The starting design was a 119-residue nanobody (VHH) that had no reliable modelled position on its target, a CdiI immunity protein domain-containing protein. All structures and binding effects here are model predictions, and experiments might show otherwise.

Target sequence: MFGGAEEALLSYKKTETAQEQQEMIKEIQSLIDSSYNENELQRIILDDIDCNYYYPNEWSSSKDWLVHMLFILKNS

Starting nanobody: QVQLVESGGGLVQAGGSLRLSCTASGRTSSIRLMAWFRQAPGKEREFLATVSWSSGSTYYMDSVKGRFTISRDKGKNTVYLQMDSLKPEDTAVYYCTALSLGYSYREYWGQGTQVTVSS

Backbone model:
């Protein structure tokens, strides 16, 4: 399902308010800045947030993936 | 702290190819990914493609998928955009970006390089 998360994020951005988008940016930034280790980040993203894109198949680092998604959200 | 310089733009006929380069200098050790954007006259800036610096994983927007290829050379601190099957609608200023994550998140942008595709 590569590409689905990025396309879903872009579609979400088109339909959400500026405040909702800013809250998502802050949440992603908080995870990037956190002291959580890789196992904790995978658990938070996949289980607690219930992200249905299994990014570890494509991304060996959760922080690298989060930076990628943040960049798309902020610049598209 | 990070400077980005694009090169390789120019005039090309439709159906042709160009290869853009973007070289990063300065404090490059914290770069996490690099990306390409473009902006055509009178239009908003458009995201095109990104590459993870560590893994080499790529993502492409549908508008360029199959025609453009992003790649990187970590040894040269350089990202490339190979553009094939160029169309007049690809005419734009192309911008390189780098995302850095040291003790803070930073975005860096180049000044852009012009690509003009004539029919």
């Amino acid at each position: 399902m590569f590409g689905g998360a990025e396309e879903a994020l872009l579609s979400y951005k088109k339909t959400e308010t500026a405040q909702e988008q800013q809250e998502m940016i802050k949440e992603i930034q908080s995870l990037i800045d956190s002291s959580y280790n890789e196992n904790e980040l995978q658990r938070i993203i996949l289980d607690d947030i219930d992200c249905n894109y299994y990014y570890p198949n494509e991304w060996s680092s959760s922080k690298d993936w989060l930076v990628h998604m943040l960049f798309i959200l902020k610049n598209s | 702290q990070v400077q980005l310089v694009e090169s390789g733009g120019g005039l090309v006929q439709a159906g042709g190819s160009l290869r853009l380069s973007c070289t990063a200098s300065g404090r490059t050790s914290s770069i996490r990914l690099m990306a390409w954007f473009r902006q055509a006259p009178g239009k908003e800036r458009e995201f095109l493609a990104t590459v993870s610096w560590s893994s080499g994983s790529t993502y492409y927007m549908d508008s360029v998928k199959g025609r453009f290829t992003i790649s990187r050379d970590k040894g040269k601190n350089t990202v490339y955009l190979q553009m094939d099957s160029l169309k007049p609608e690809d005419t734009a200023v192309y911008y390189c970006t780098a995302l850095s994550l040291g003790y803070s998140y930073r975005e860096y942008w180049g000044q852009g390089t012009q690509v003009t595709v004539s029919s």

Residues are numbered sequentially along each chain, rather than by an antibody scheme. Every swap was made in the nanobody, and each step was built on and compared with the best design so far.

## Step 1: Ser52 and Tyr59

Swapping Ser52 to Leu and Tyr59 to Phe, both in CDR2, gave a poorer predicted binder. Both made the loop greasier, but the nanobody still found no definite seat, so no contact could explain the result.

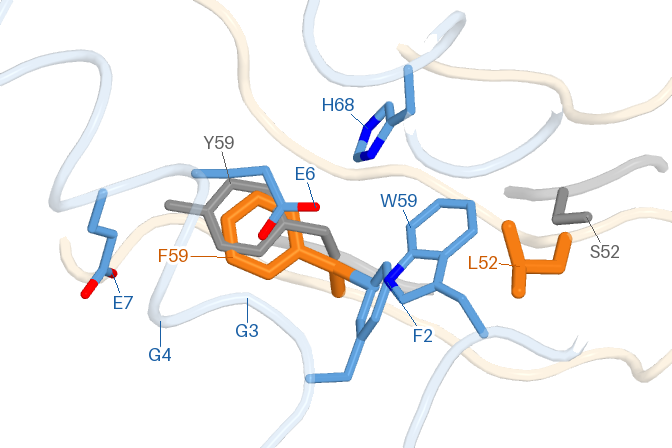
Ser52 to Leu and Tyr59 to Phe near target Glu6, Trp59 and His68, with old side chains gray, new ones orange and target residues blue. Dashes in these pictures mark polar contacts in a single prediction; the description keeps to bonds found in a majority of the models.

## Step 2: Leu99 and Tyr103

In CDR3, Leu99 to Asn with Tyr103 to Pro was predicted to be harmful. The pair removed hydrophobic bulk and restricted the backbone, while the placement stayed too uncertain to interpret.

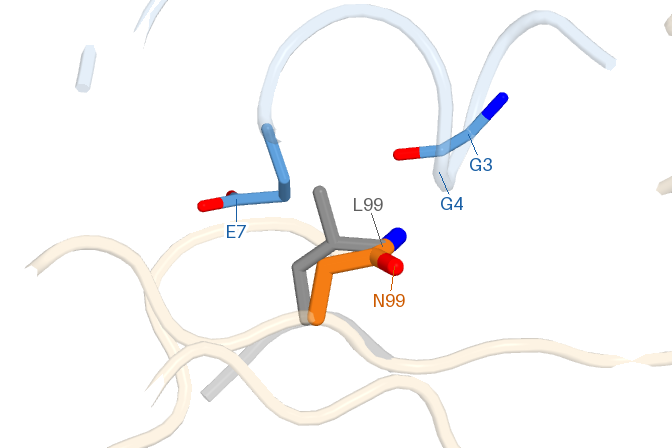
Leu99 to Asn near target Gly3, Gly4 and Glu7, with the old binder laid onto the new pose.

## Step 3: Leu33 and Leu101

Leu33 to Asn in CDR1 and Leu101 to Phe in CDR3 brought a predicted loss. One leucine became polar and the other aromatic, with no trustworthy interface before or after.

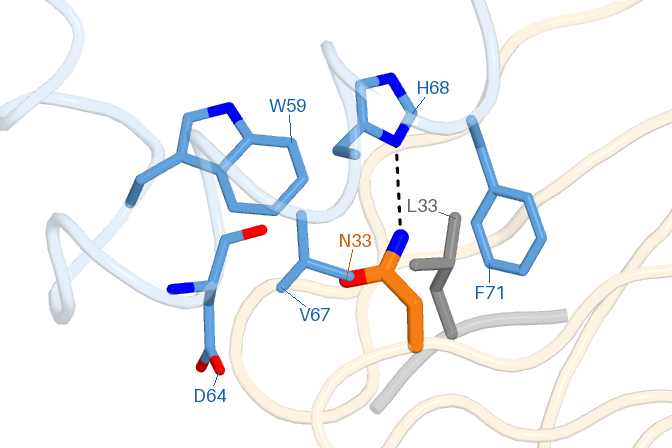
Leu33 to Asn near target Val67, His68 and Phe71.

## Step 4: Tyr59 and Glu107

With Tyr59 to Lys in CDR2 and Glu107 to Arg in CDR3, the nanobody was expected to be a weaker binder. Extra positive charge did not settle it on the acidic target, and the starting design remained the best so far.

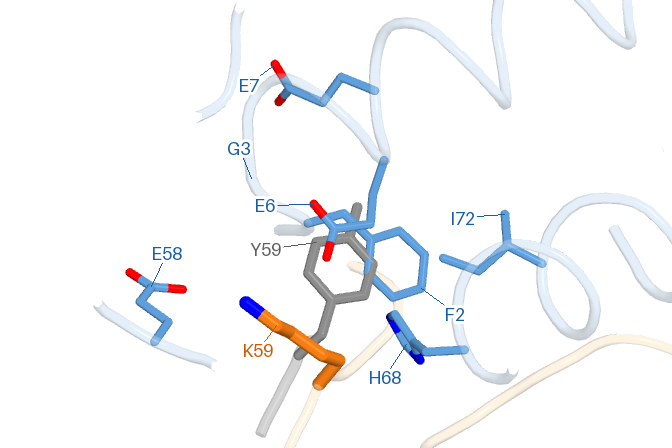
Tyr59 to Lys near target Glu6, Glu7 and Glu58.

## Step 5: Ser57 and Tyr59

Ser57 to Ile and Tyr59 to Phe, both in CDR2, produced a large predicted gain and became the best design so far. The nanobody now had a well-defined position. Ile57 lay against the target's Glu58 and Trp59, while Phe59 met its Glu6, Leu10 and Ile72.

Both swaps removed a hydroxyl, which plausibly suited these largely nonpolar contacts. Phe59 had not been enough alongside Leu52 in step 1, so its benefit may have depended on its companions.

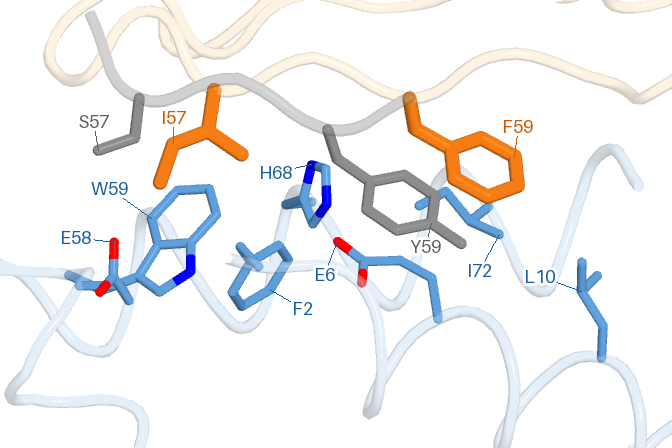
Ser57 to Ile and Tyr59 to Phe near target Glu6, Leu10, Glu58, Trp59 and Ile72.

## Step 6: Leu33 and Phe59

Leu33 to Phe with Phe59 to Asp made a far poorer predicted binder, and was dropped. Leu33 had rested on the target's Val67 and Phe71, and Phe59 on its Glu6, Leu10 and Ile72, but now the whole placement became uncertain. Aspartate was probably ill suited to a greasy patch edged by a glutamate, though the bulkier Phe33 may have contributed.

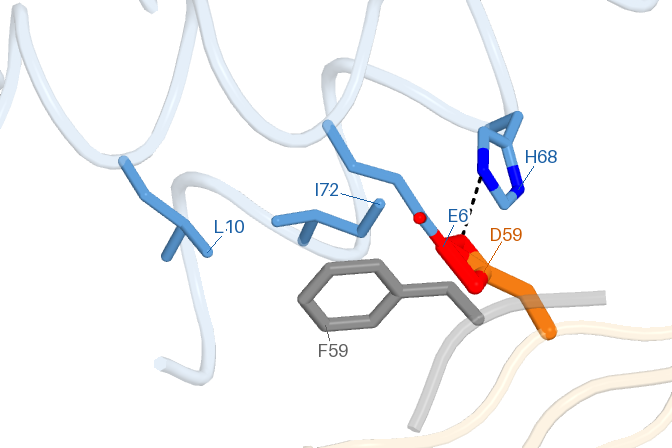
Phe59 to Asp near target Glu6, Leu10 and Ile72.

## Step 7: Leu33 and Ser55

Leu33 to Glu in CDR1 and Ser55 to Asn in CDR2 were predicted to be helpful, and both were kept. Position 33 traded packing on the target's Val67 and Phe71 for contact and a hydrogen bond with its His68. Ser55 had only grazed the target's Trp59, whereas Asn55 leaned on it and hydrogen bonded to the backbone of target Glu58.

Binder Ser54 also gained a hydrogen bond to target Asp64, Thr50 reached target Ile72, and Tyr105 moved from target Gln29 to Val67. Better polar pairing may explain the gain.

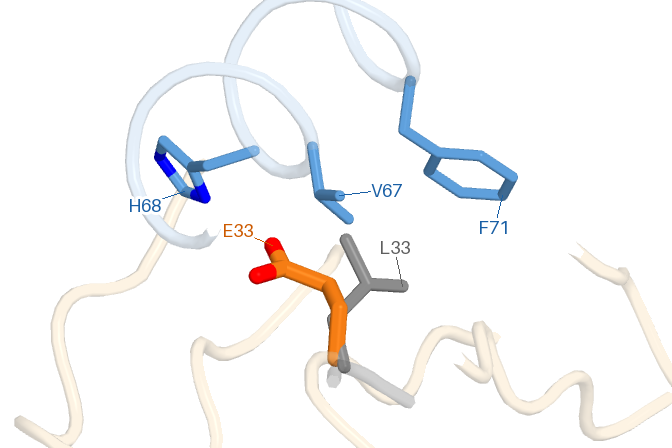
Leu33 to Glu near target Val67, His68 and Phe71.

## Step 8: Thr97 and Leu99

The CDR3 swaps Thr97 to Ile and Leu99 to Val gave a better predicted binder and were carried forward. Thr97 had hardly reached the target's Phe71, but Ile97 packed against it, and the smaller Val99 preserved leucine's contacts with target Val67 and Phe71. Framework Phe47 also picked up target Ser76. A fuller nonpolar cradle for the target's ring was a likely reason.

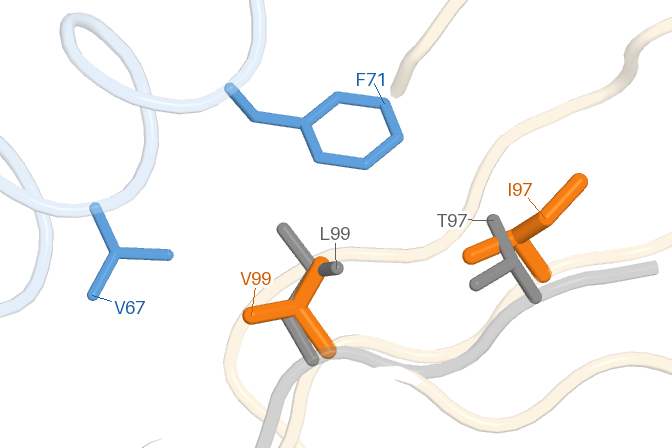
Thr97 to Ile and Leu99 to Val near target Val67 and Phe71.

## Step 9: Glu33 and Leu101

A large predicted loss followed Glu33 to Thr and Leu101 to Trp, so neither stayed. Thr33 touched the target's Phe71 but gave up the hydrogen bond to its His68. Leu101 had fitted against target Ile32 and Lys63, whereas Trp101 merely brushed target Val67, perhaps being too bulky for leucine's place. Binder Val99 and Glu107 also lost packing.

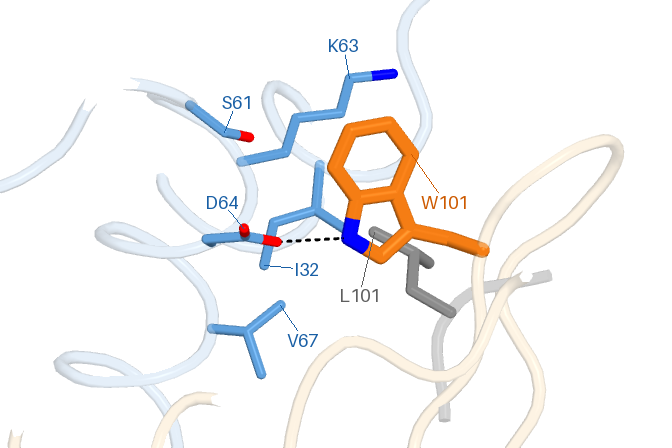
Leu101 to Trp near target Ile32, Lys63 and Val67.

## Step 10: Ser54 and Thr58

Ser54 to Asn with Thr58 to Tyr, in CDR2, was expected to give a weaker binder and was set aside. Asn54 retained serine's hydrogen bond to the target's Asp64. Thr58 had skimmed target Glu6 and His68, while Tyr58 found no lasting partner. Neighbouring Ile57 slipped off target Glu58, suggesting a disturbed loop.

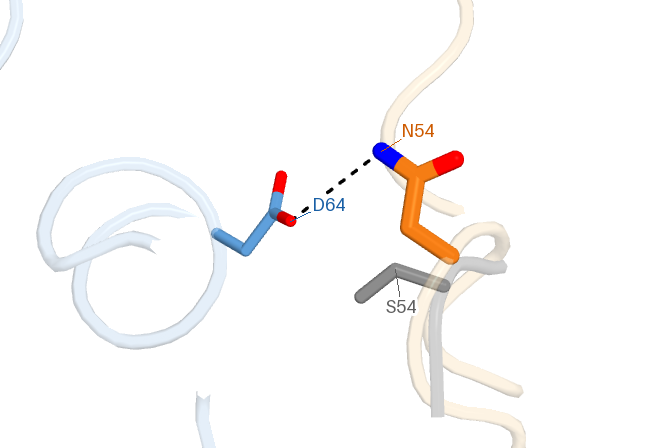
Ser54 to Asn near target Asp64.

## Step 11: Phe59 and Glu107

Phe59 to Trp and Glu107 to Asp were predicted to be harmful and were not kept. The larger ring held on to the target's Glu6, Leu9 and Ile72 but lost its Leu10. Glu107 had packed on target Phe71 and formed a salt bridge with target Lys74, and Asp107 sustained neither. It had the same charge but, one carbon shorter, probably lacked the reach.

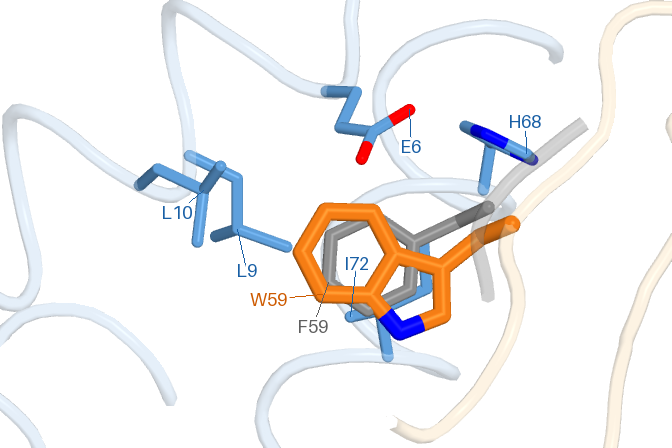
Binder Phe59 to Trp near target Glu6, Leu9, Leu10 and Ile72.

## Step 12: Asn55 and Thr58

Swapping Asn55 to Asp and Thr58 to Asp yielded a poorer predicted binder, which was discarded. Position 55 left the target's Glu58 backbone and Trp59 to hydrogen bond with its Ser60, placing a negative charge near its Asp64. Asp58, much like threonine, only grazed target Glu6. Repulsion from this acidic surface may have outweighed the new hydrogen bonds.

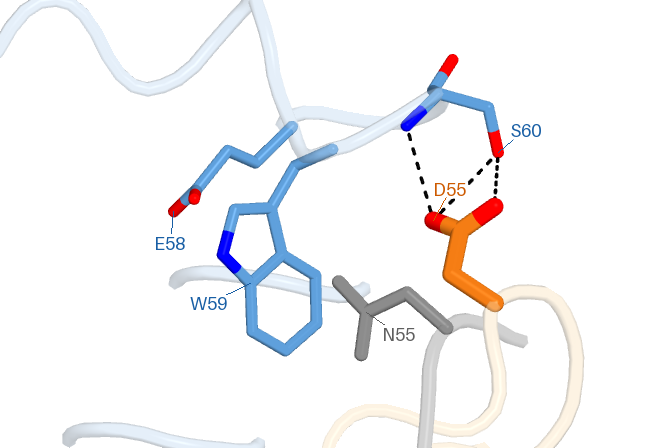
Asn55 to Asp near target Glu58, Trp59 and Ser60.

## Step 13: Ile57 and Tyr105

With Ile57 to Met and Tyr105 to Phe, the design was expected to be a much weaker binder, and both were dropped. Met57 kept the target's Trp59 but lost its Glu58, while Phe105 kept target Leu70 but lost Val67. Binder Phe59 also left target Leu10, and Glu107 left target Phe71. These conservative swaps apparently loosened packing across the interface.

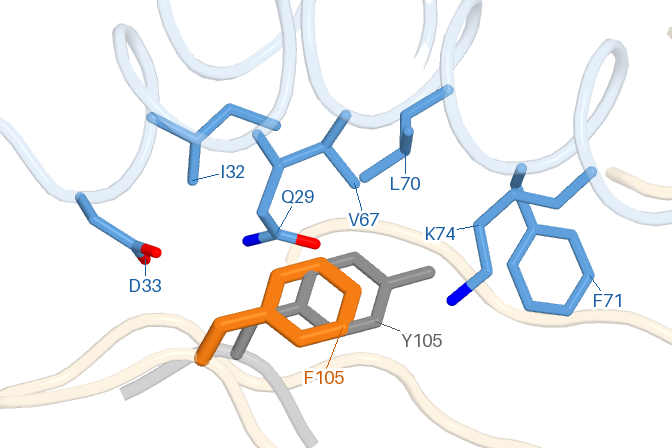
Tyr105 to Phe near target Val67 and Leu70.

## Step 14: Ser52 and Val99

Ser52 to Glu together with Val99 to Asn was predicted to be very harmful and went no further. Glu52 still lay on the target's Trp59, as serine had, but brought like charge close to its Asp64. Polar Asn99 kept target Phe71 and lost Val67. Despite gains elsewhere, framework Phe37 and Phe47 both came off target Phe71. Repulsion and poorer nonpolar packing probably both counted.

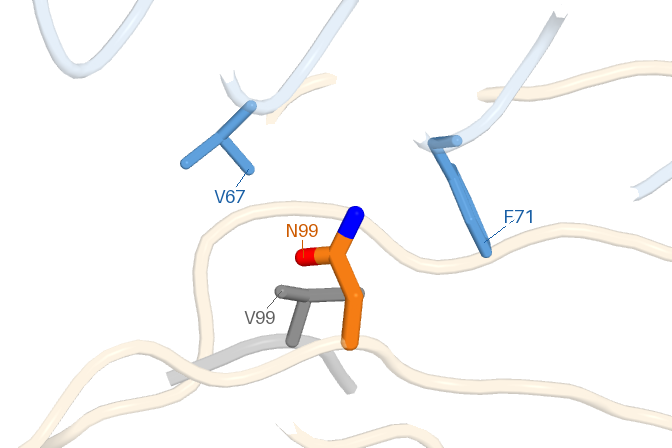
Val99 to Asn near target Val67 and Phe71.

## Step 15: Tyr103 and Arg106

Tyr103 to Pro and Arg106 to Tyr, in CDR3, brought a predicted gain and became the best design so far. Neither position touched the target consistently before or after, so contacts did not explain it. Proline may have helped shape the loop, although it had been part of a predicted loss in step 2, before the nanobody had a defined position.

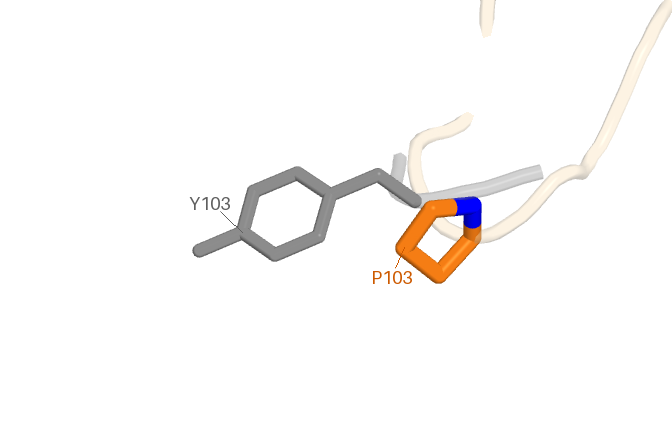
Tyr103 to Pro, with no target residue close enough to be drawn.

## Step 16: Arg32 and Thr50

Arg32 to Lys in CDR1 and Thr50 to Val in CDR2 made a much poorer predicted binder and were rejected. Lys32 preserved arginine's salt bridge to the target's Asp64 and its contact with target Val67. Val50 kept target Phe71 but lost Ile72.

Although other contacts appeared, hydrogen bonds vanished from Ser54 to target Asp64 and from the Tyr60 backbone to target Glu6. Keeping charge and rough shape seemed insufficient to hold CDR2 in place.

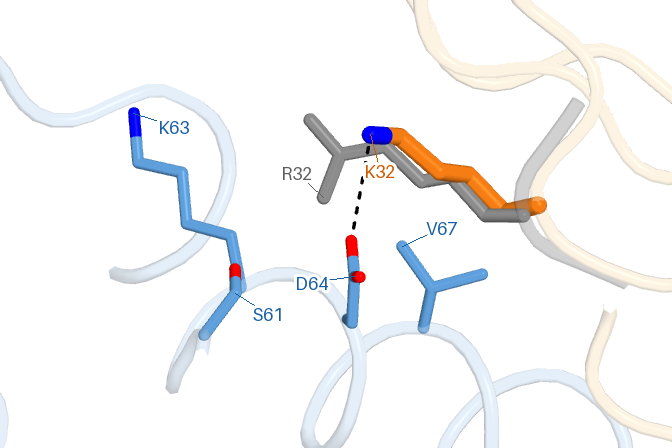
Arg32 to Lys near target Asp64 and Val67.

## Step 17: Ser52 and Leu101

Ser52 to Asp with Leu101 to Met led to a large predicted loss, leaving the best design so far unchanged. Asp52 stayed on the target's Trp59 but, like Glu52 earlier, sat near its Asp64, again suggesting repulsion. Met101 kept target Ile32 and exchanged Lys63 for Val67. A new salt bridge from binder Lys65 to target Glu7 came alongside lost packing by Arg32, Phe47 and Thr50.

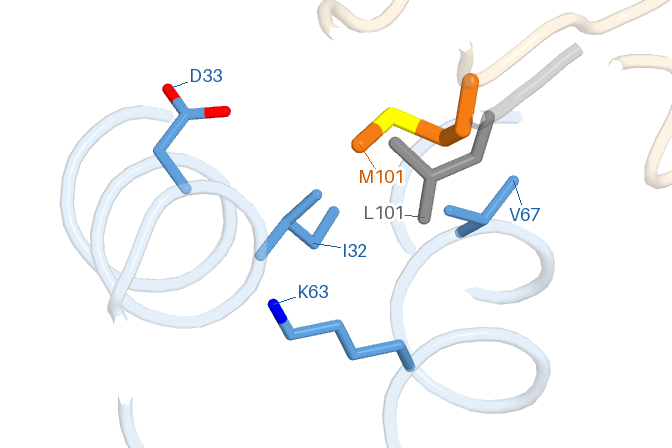
Leu101 to Met near target Ile32, Lys63 and Val67.

## Step 18: Thr50 and Glu107

After Thr50 to Glu and Glu107 to Leu, the nanobody was expected to be a far weaker binder, and neither swap was retained. Glu50 kept the target's Phe71 and hydrogen bonded to its His68, but lost its Ile72. Leu107 still touched target Phe71 but could not form the salt bridge to Lys74. Binder Ser54 also lost target Asp64. Extra hydrogen bonds around the histidine apparently did not compensate.

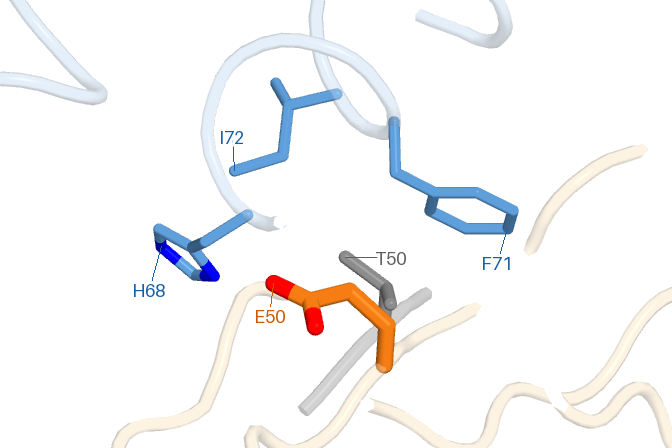
Thr50 to Glu near target His68, Phe71 and Ile72.

## Step 19: Ser54 and Phe59

Ser54 to Tyr and Phe59 to Val were predicted to be strongly harmful and were dropped. Tyr54 scarcely met the target's Asp64, to which serine had hydrogen bonded. Val59 kept target Glu6 and Ile72 but lost Leu10, probably through shorter reach. The hydrogen bond from the binder's Tyr60 backbone to target Glu6 disappeared too.

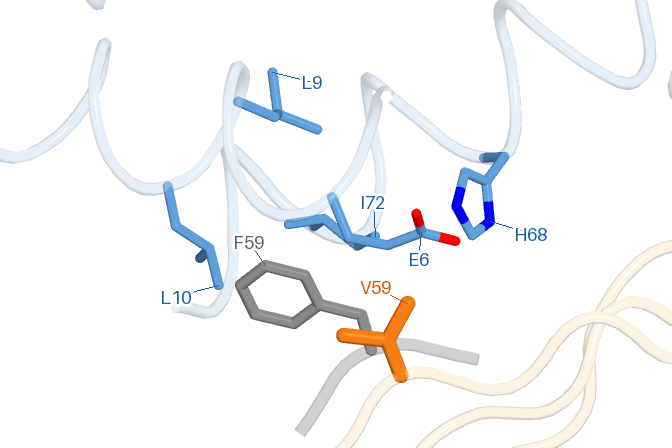
Phe59 to Val near target Glu6, Leu10 and Ile72.

## What the predictions favor

The best design overall came from step 15 and was a far better predicted binder than the start, with a confidently modelled interface. It carried Leu33 to Glu, Ser55 to Asn, Ser57 to Ile, Tyr59 to Phe, Thr97 to Ile, Leu99 to Val, Tyr103 to Pro and Arg106 to Tyr.

Final nanobody: QVQLVESGGGLVQAGGSLRLSCTASGRTSSIREMAWFRQAPGKEREFLATVSWSNGITFYMDSVKGRFTISRDKGKNTVYLQMDSLKPEDTAVYYCIAVSLGPSYYEYWGQGTQVTVSS

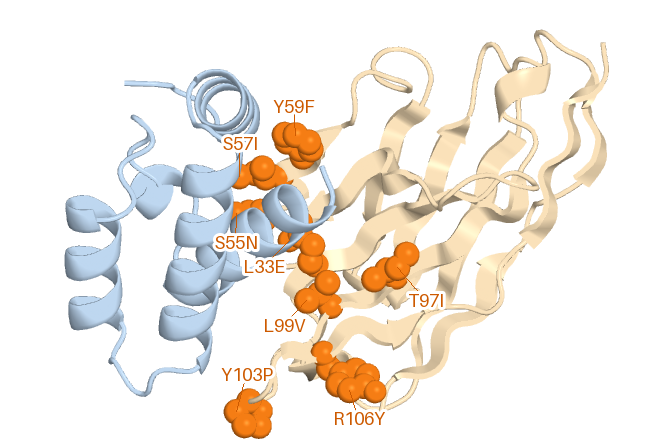
The final complex, with the target pale blue, the binder pale orange and side chains that differ from the start as orange spheres.

Because swaps came in pairs, preferences at single positions are inferences. The predictions favored a largely nonpolar cradle for the target's Phe71, formed by binder Ala35, Phe37, Phe47, Thr50, Ile97 and Val99. Beside it, Tyr105 covered target Val67 and Leu70, and Leu101 met target Ile32 and Lys63. In CDR2, they favored branched Ile57 against target Glu58 and Trp59, and phenylalanine at binder position 59 to span target Glu6, Leu10 and Ile72.

Among polar contacts, they favored Arg32 and small, neutral Ser54 facing target Asp64, Glu33 facing target His68, Asn55 on the target's Glu58 backbone, and a full-length glutamate at 107 to reach target Lys74.

The predictions argued against acidic side chains at binder positions 52 and 55, near target Asp64, and against charge at 59, a polar residue at 99 or extra bulk at 54 and 101. Even close substitutes for Arg32, Thr50, Ile57 and Tyr105 came with large predicted losses.